# Reading a nanobody's interface with Immunity protein 51

The starting design is a 120-residue nanobody that sits against Immunity protein 51 of a Bacillota polymorphic toxin system, using its CDR2 and CDR3 loops. Every structure and binding outcome here is computed, and none has been measured.

Target: MKKVKIYLDYHCFPVWIYNENGELINNDLPKELMEDKEVDNVFVEIQNFYDGLFIDNSIEFKYNGFKSDLDRQRFLKMIEEAINLIKSKLDDSYIIEQKIDI

Starting binder: QVQLVESGGGLVQAGGSLRLSCAASGSIDYSNDMGWYRQAPGKQRELVAAIASRGGTMYGDFVKGRFTISRGNAKNTVYLQMNSLSVEDTAVYYCAASPFDEDFDVPDYWGQGTQVTVSS

Here is the predicted structure of the unmutated complex.
Amino acid sequence: MKKVKIYLDYHCFPVWIYNENGELINNDLPKELMEDKEVDNVFVEIQNFYDGLFIDNSIEFKYNGFKSDLDRQRFLKMIEEAINLIKSKLDDSYIIEQKIDI
Amino acid sequence: QVQLVESGGGLVQAGGSLRLSCAASGSIDYSNDMGWYRQAPGKQRELVAAIASRGGTMYGDFVKGRFTISRGNAKNTVYLQMNSLSVEDTAVYYCAASPFDEDFDVPDYWGQGTQVTVSS
């Protein structure tokens, strides 16, 4: 089975596709969902939120983090809802995994 | 119509560094995944590094943090910074590209390659 991994990395779309041999083969939605704008937008919003946790300017690059624990919890719920959405649209040909360490 | 032109290869002593560049012509832009493969004599071609259109990077296991792939401000250019080179890194390095809607494990476009030779 192929794997869809939900994983946060700065300036990266948070969806990663692995083949049956465990090799990373794409950083994008699964092929079946490539034109699904609802799913795409949800994960773009997650990427934008995550990228916004960093300071990145001509002087420094650093992780700044959430304004509050409430914002962190809102972000985690946002991810949970996105995972439920993508699960509802994929069949059993994919294993869906998340690696969120926030 | 798509051409990939590598540059920056050459001879370097072990422990040294090289920076490879790849310039694409034709219909390649930021919508394509791009990367580097290498082939040593008598060996299979293997992935060195790739950068996806959506930002993700990947590296062959042998890289061990020594190489960094990046995309230039010009959408049709990628770079491979190679540090801490060893004799085992001696190979022909090929730039490769895949269409936006395809997985990167089978690149459609290949450069002619640039020789990297690491002397001890």

Numbering runs sequentially along each chain, without an antibody scheme. In CDR2, binder Arg54 forms salt bridges with target Asp28 and Asp40, rests against Phe13 and Asp28, and shares a main-chain hydrogen bond with Phe13. The backbone of binder Gly56 hydrogen-bonds to target Asn27, and binder Met58 lies against target Leu24 and Ile25.

In CDR3, binder Asp103 meets three target residues: Lys2 by a salt bridge, Ile25 by packing and Asn26 by a hydrogen bond. Binder Phe104 pairs its backbone with that of target Ile25.

## 1. G55D

Introduced into the starting design, G55D produces a large loss in predicted binding. Binder Gly55 only grazes target His11, Cys12 and Asn27, and the mutant cannot be placed reliably. Glycine may supply clearance or a backbone shape that aspartate cannot. The start remains the running best.

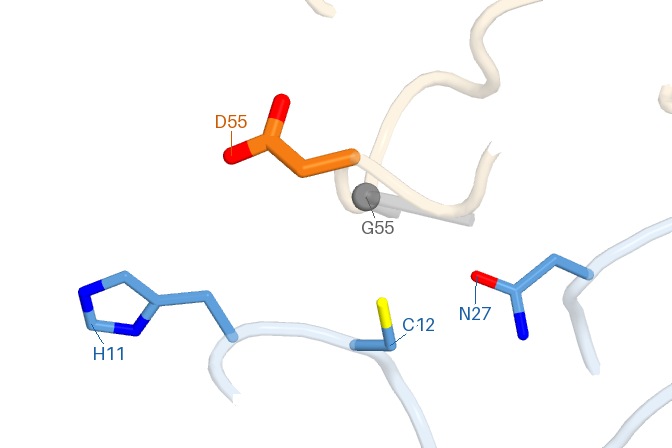
G55D is overlaid on the earlier pose, with the old residue gray, the new one orange, and target His11, Cys12 and Asn27 blue. Throughout, dashed lines are the polar contacts of just the one model drawn; the text counts only contacts that most of the models share.

## 2. D101G

With D101G, the binder is expected to bind much as before. Binder Asp101 brushes target Lys31, and glycine brushes Lys31 and Met34, so the side chain seems to contribute little. The replacement is not kept.

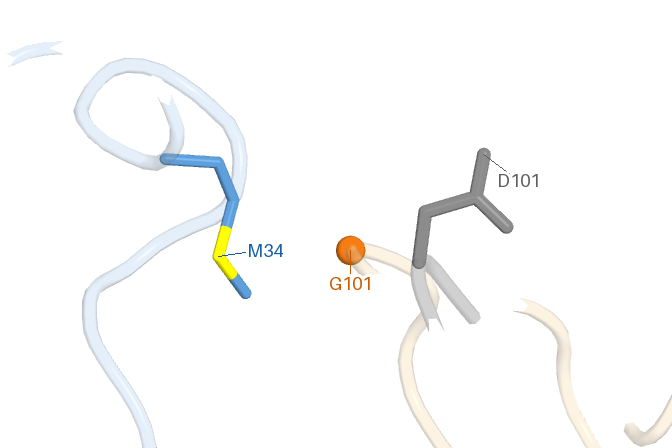
D101G is shown beside target Met34.

## 3. R54V+E102N

Introducing R54V+E102N sharply lowers predicted affinity. Valine cannot reproduce the salt bridges from binder Arg54 to target Asp28 and Asp40, whereas binder Glu102 has only a glancing contact with target Asn26 to lose. That makes position 54 the likelier cause, but the replacements come together and leave no dependable pose. Both are dropped.

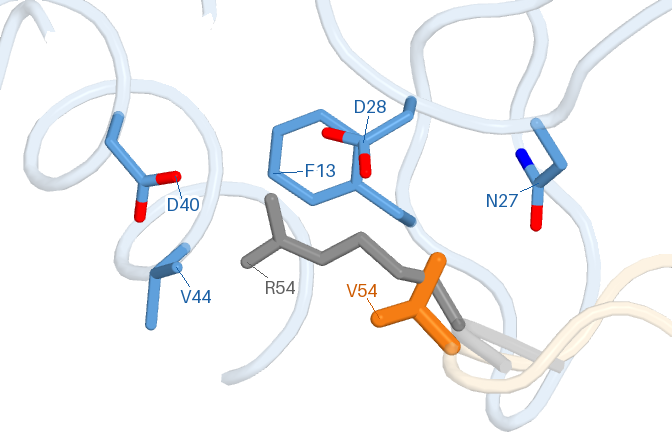
R54V is overlaid on the earlier pose among target Phe13, Asp28 and Asp40.

## 4. R54S

The next change is R54S, and the predicted outcome is a steep decline. This mutant isolates binder Arg54, and without that residue no convincing complex emerges. Serine is polar, but probably too short to reach target Asp28 and Asp40, and it has no charge to offer them. Arginine stays.

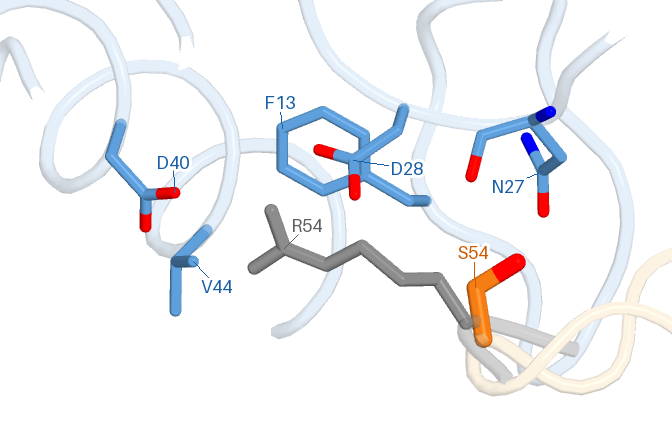
R54S is overlaid on the earlier pose near target Phe13, Asp28 and Asp40.

## 5. R54I

For R54I, the computed verdict is a large loss. Isoleucine could in principle lie against target Phe13, as arginine does, yet the mutant has no trustworthy placement and is set aside. A hydrophobic side chain apparently cannot stand in for a cation beside two acids.

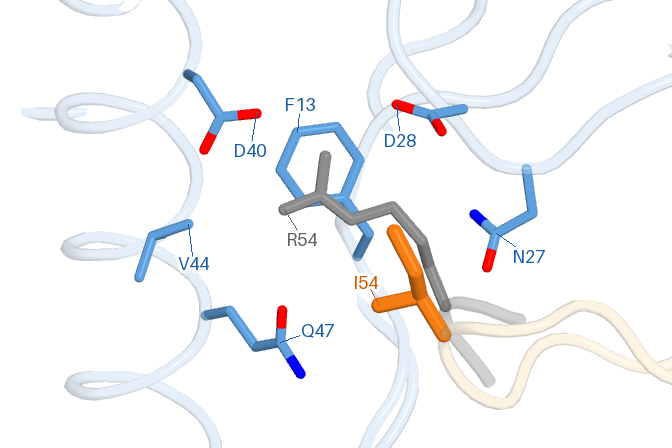
R54I is overlaid on the earlier pose with target Phe13, Asp28, Asp40 and Gln47.

## 6. R54W+F100H

Introduced into the running best, R54W+F100H produces a large loss in modelled binding. Tryptophan swaps the flexible, charged binder Arg54 for a bulky neutral ring system, while histidine replaces binder Phe100, which only skims target Asp28. The pose becomes uncertain. Losing arginine could explain this, though histidine's share is unknown, and neither is kept.

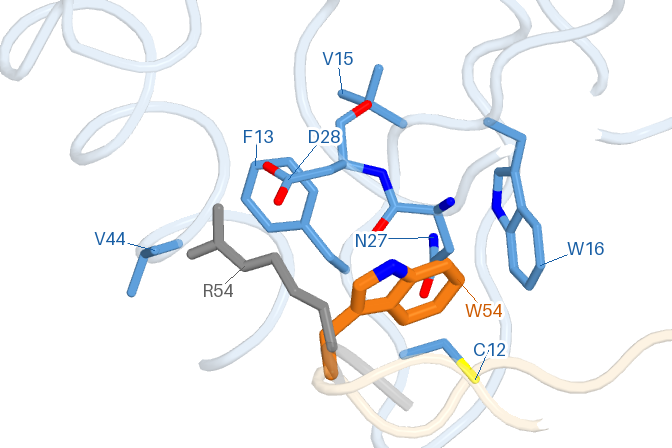
R54W is overlaid on the earlier pose among target Phe13, Trp16, Asn27 and Asp28.

## 7. R54L+D105L

With R54L+D105L, the binder is predicted to bind far less avidly. Binder Asp105 makes only faint contact with target Asn19 and Ile25, so suspicion again falls on the missing Arg54 salt bridges. With two replacements and no reliable pose, that remains an inference. The running best stands.

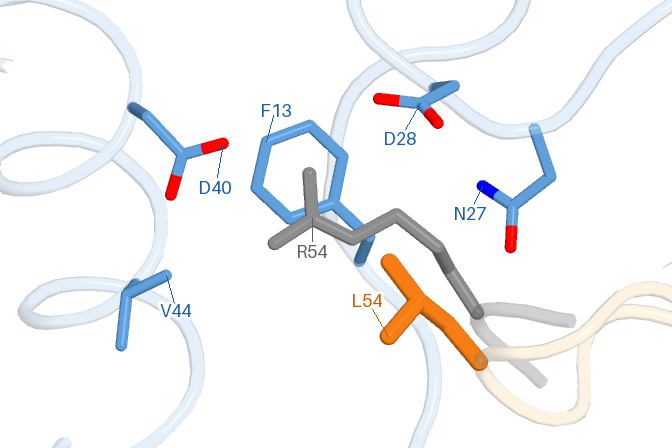
R54L is overlaid on the earlier pose beside target Phe13, Asp28 and Asp40.

## 8. F100S

Introducing F100S leaves predicted affinity about where it was. Binder Phe100 hardly reaches target Asp28, and serine makes no consistent contact at all. A large aromatic residue in a binding loop need not be doing much binding. The replacement is not carried forward.

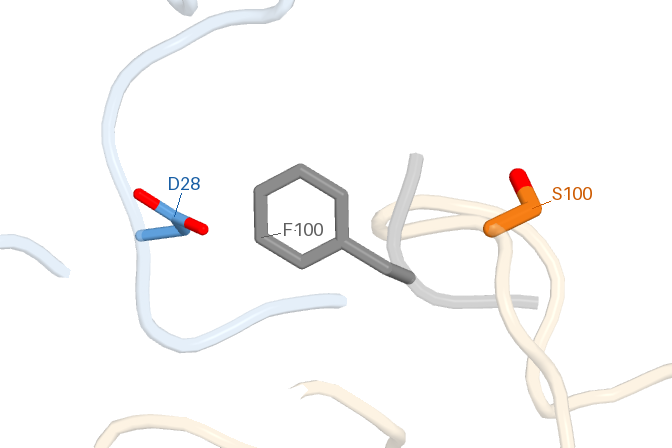
F100S is shown with target Asp28.

## 9. G55N

The binder now receives G55N, and the predicted outcome is a severe decline. The light contacts of binder Gly55 with target His11, Cys12 and Asn27 give way to an unresolved pose. Neutral asparagine fares like aspartate, which points to crowding or backbone geometry more than to charge. Glycine stays.

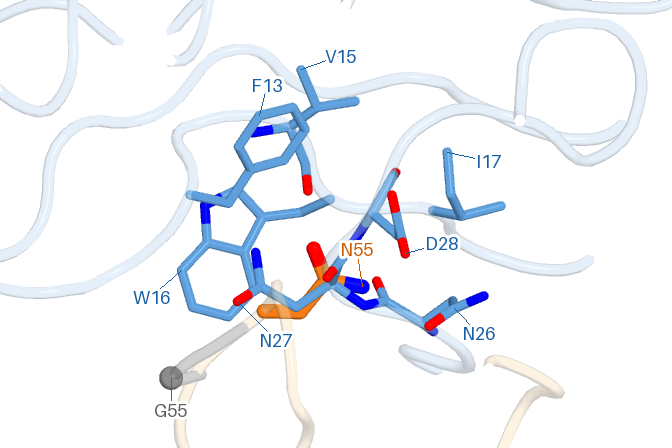
G55N is overlaid on the earlier pose among target Phe13, Trp16, Asn26 and Asn27.

## 10. D33N

For D33N, the computed verdict is a gain. In CDR1, binder Asp33 merely grazes target Asn26, whereas Asn33 hydrogen-bonds to it. The amide is similar in size to the carboxylate but is neutral and can donate hydrogen bonds, which plausibly suits its partner better. This mutant becomes the running best.

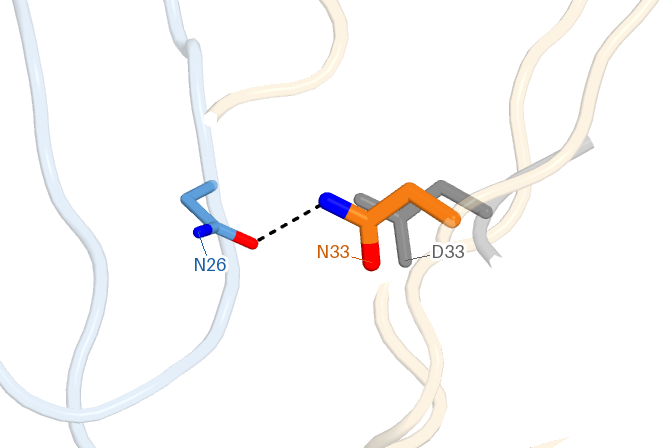
D33N is shown beside target Asn26.

## 11. G56D+D101E

Introduced into the new running best, G56D+D101E produces a large loss in predicted binding. Beforehand, binder Gly56 bonds through its backbone to target Asn27, and binder Asp101 lightly touches target Lys31 and Met34. Afterwards there is no credible pose. A side chain at 56 may disturb the close approach of CDR2, although neither replacement is tested alone. Both are discarded.

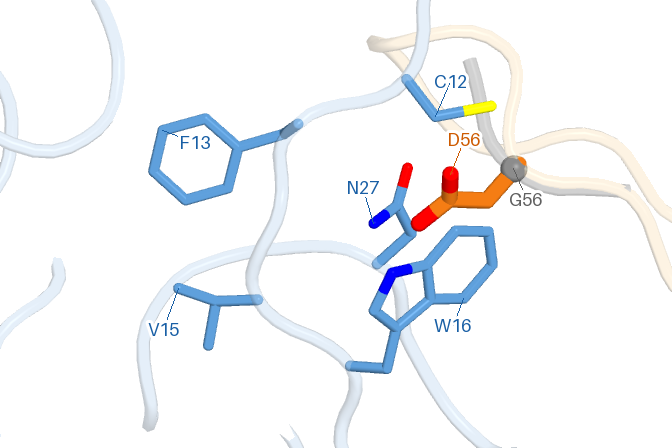
G56D is overlaid on the earlier pose near target Cys12, Phe13, Trp16 and Asn27.

## 12. D105T

With D105T, the binder is expected to bind more avidly. Its own contact actually lessens: binder Asp105 presses against target Ile25, while threonine just brushes Leu24 and Ile25. Elsewhere, however, the backbone of binder Phe100 gains a hydrogen bond to target Asn26, and binder Phe104 settles against target Leu24. Removing a charge beside this hydrophobic patch may let CDR3 seat better. D105T joins the running best.

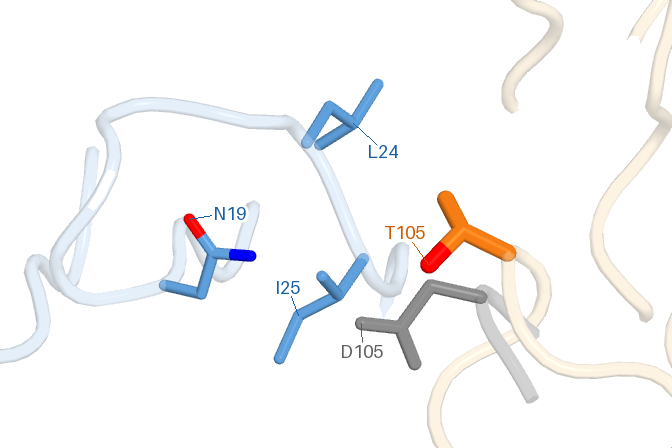
D105T is shown with target Asn19, Leu24 and Ile25.

## 13. R54E

Introducing R54E greatly lowers predicted affinity. Where binder Arg54 complements target Asp28 and Asp40, glutamate would add a third negative charge, and no reliable complex results. Repulsion may contribute, but the neutral replacements suggest that losing arginine is damaging enough. The mutant is dropped.

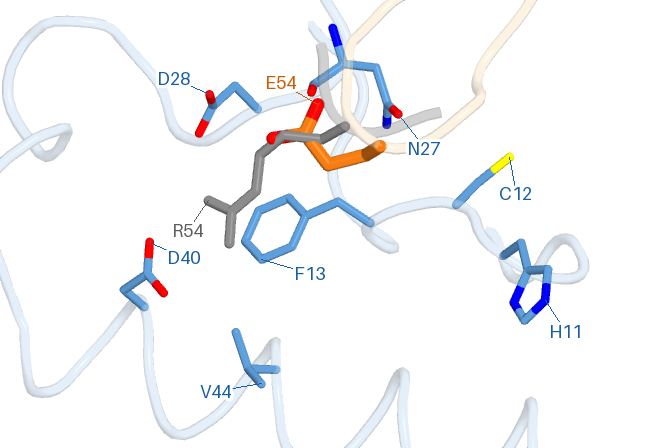
R54E is overlaid on the earlier pose among target Phe13, Asp28 and Asp40.

## 14. F100D+E102S

A double change is made, F100D+E102S, and predicted binding is essentially unchanged. Binder Asp100 retains the backbone hydrogen bond to target Asn26, though it brings a like charge near target Asp28. Binder Ser102 skims target Ile25 and Asn26 just as glutamate does. Neither side chain looks decisive, and the pair is not kept.

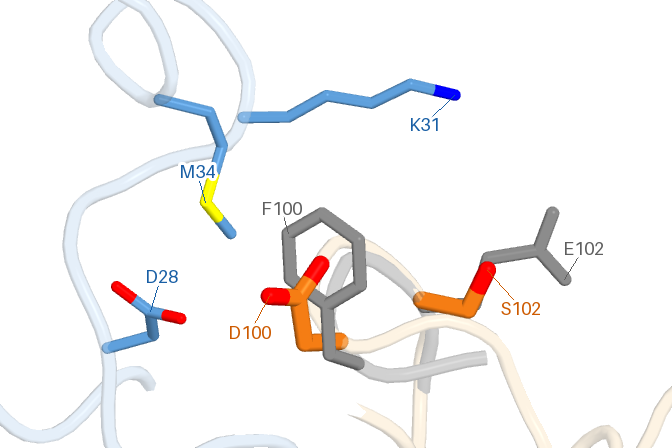
F100D+E102S is shown with target Asp28, Lys31 and Met34.

## 15. F100D

For F100D alone, the computed verdict is neutral. This time binder residue 100 loses its backbone bond to target Asn26 and has no persistent contact. The similar outcome with and without that bond suggests that it carries little weight. Phenylalanine remains.

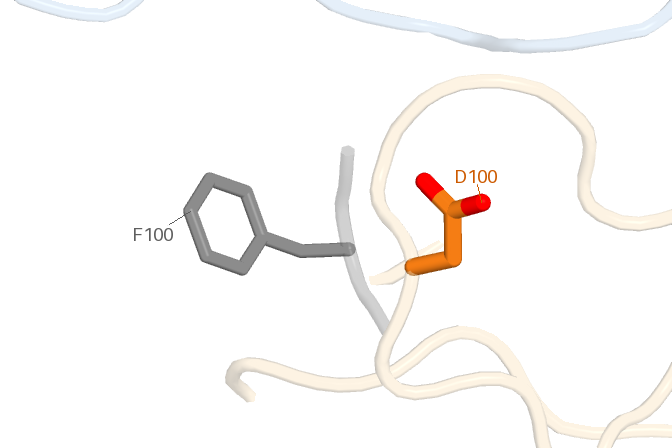
F100D is shown with the old binder overlaid on the new pose and no target residue close enough to draw.

## 16. F104I

Introduced into the running best, F104I produces no net change in predicted binding. Binder Phe104 covers target Leu24, Ile25 and Asn26, while isoleucine keeps only the packing and main-chain hydrogen bond with Ile25. Binder Asn33 also loses its bond to target Asn26. The contacts do not explain why these losses cost so little, although the preserved backbone pairing may help. The replacement is not adopted.

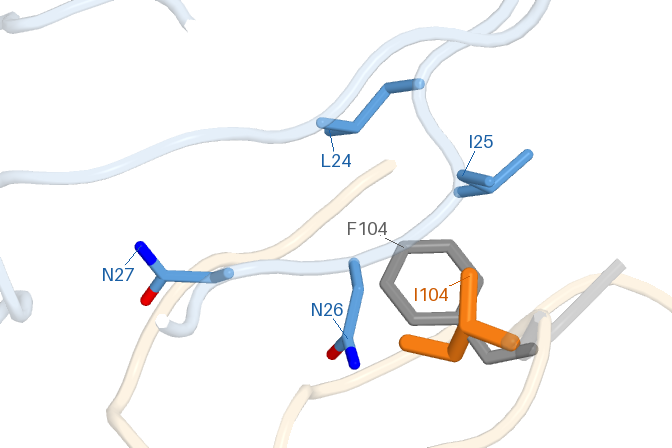
F104I is shown against target Leu24, Ile25, Asn26 and Asn27.

## 17. M58L+E102D

With M58L+E102D, the binder is predicted to bind more avidly. In the running best, binder Met58 only grazes target Leu24, whereas leucine nestles against it. Binder Asp102 trades glutamate's faint contacts with target Ile25 and Asn26 for a salt bridge to target Lys31. Better hydrophobic fit, the new charge pair or both could be responsible, and both replacements are kept.

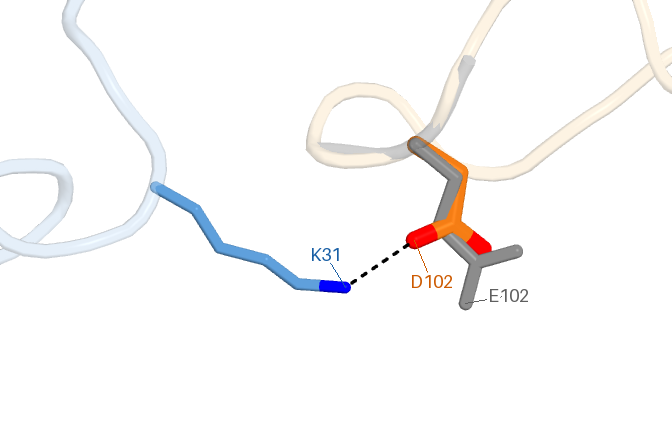
E102D is shown beside target Lys31.

## The final design and what the target wants

The best design overall carries D33N+M58L+E102D+D105T. It is predicted to bind far better than the start, with a confidently modelled interface.

Final binder: QVQLVESGGGLVQAGGSLRLSCAASGSIDYSNNMGWYRQAPGKQRELVAAIASRGGTLYGDFVKGRFTISRGNAKNTVYLQMNSLSVEDTAVYYCAASPFDDDFTVPDYWGQGTQVTVSS

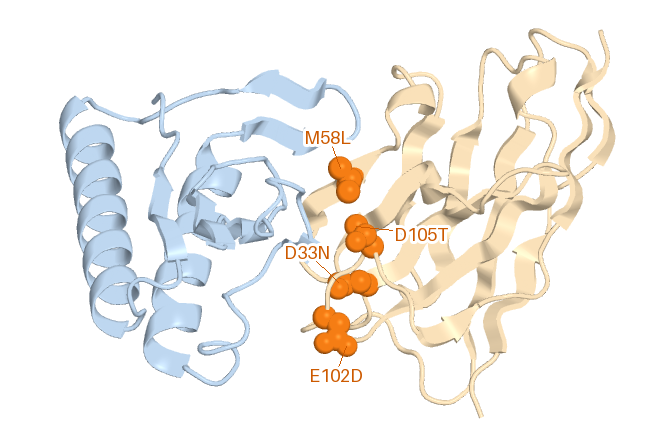
The whole final complex is shown with the target pale blue, the binder pale orange, and side chains that differ from the start as orange spheres.

Above all, the predictions favor arginine at binder position 54, bridging target Asp28 and Asp40 while lying against Phe13. Small polar, hydrophobic and acidic substitutes all fare badly. They also favor glycine at 55 over aspartate or asparagine and, less certainly, glycine at 56, whose backbone meets target Asn27.

Along target Leu24 to Asn26, the predictions favor a neutral amide at binder position 33 and a hydrophobic residue at 104 that keeps its backbone paired with target Ile25. Threonine is preferred to aspartate at binder position 105. Leucine at 58, facing target Leu24, and aspartate at 102, facing target Lys31, are supported as a pair.

Binder Phe100 and Asp101 end up against target Met34, although replacing them in earlier designs can leave predicted binding unchanged. Binder Ala52 and Asp103 rest on target Asn27 and Ile25 respectively, but are never varied. Overall, the predictions favor leaving the binder's Arg54–Gly55–Gly56 segment intact and refining its surroundings with side chains of similar size.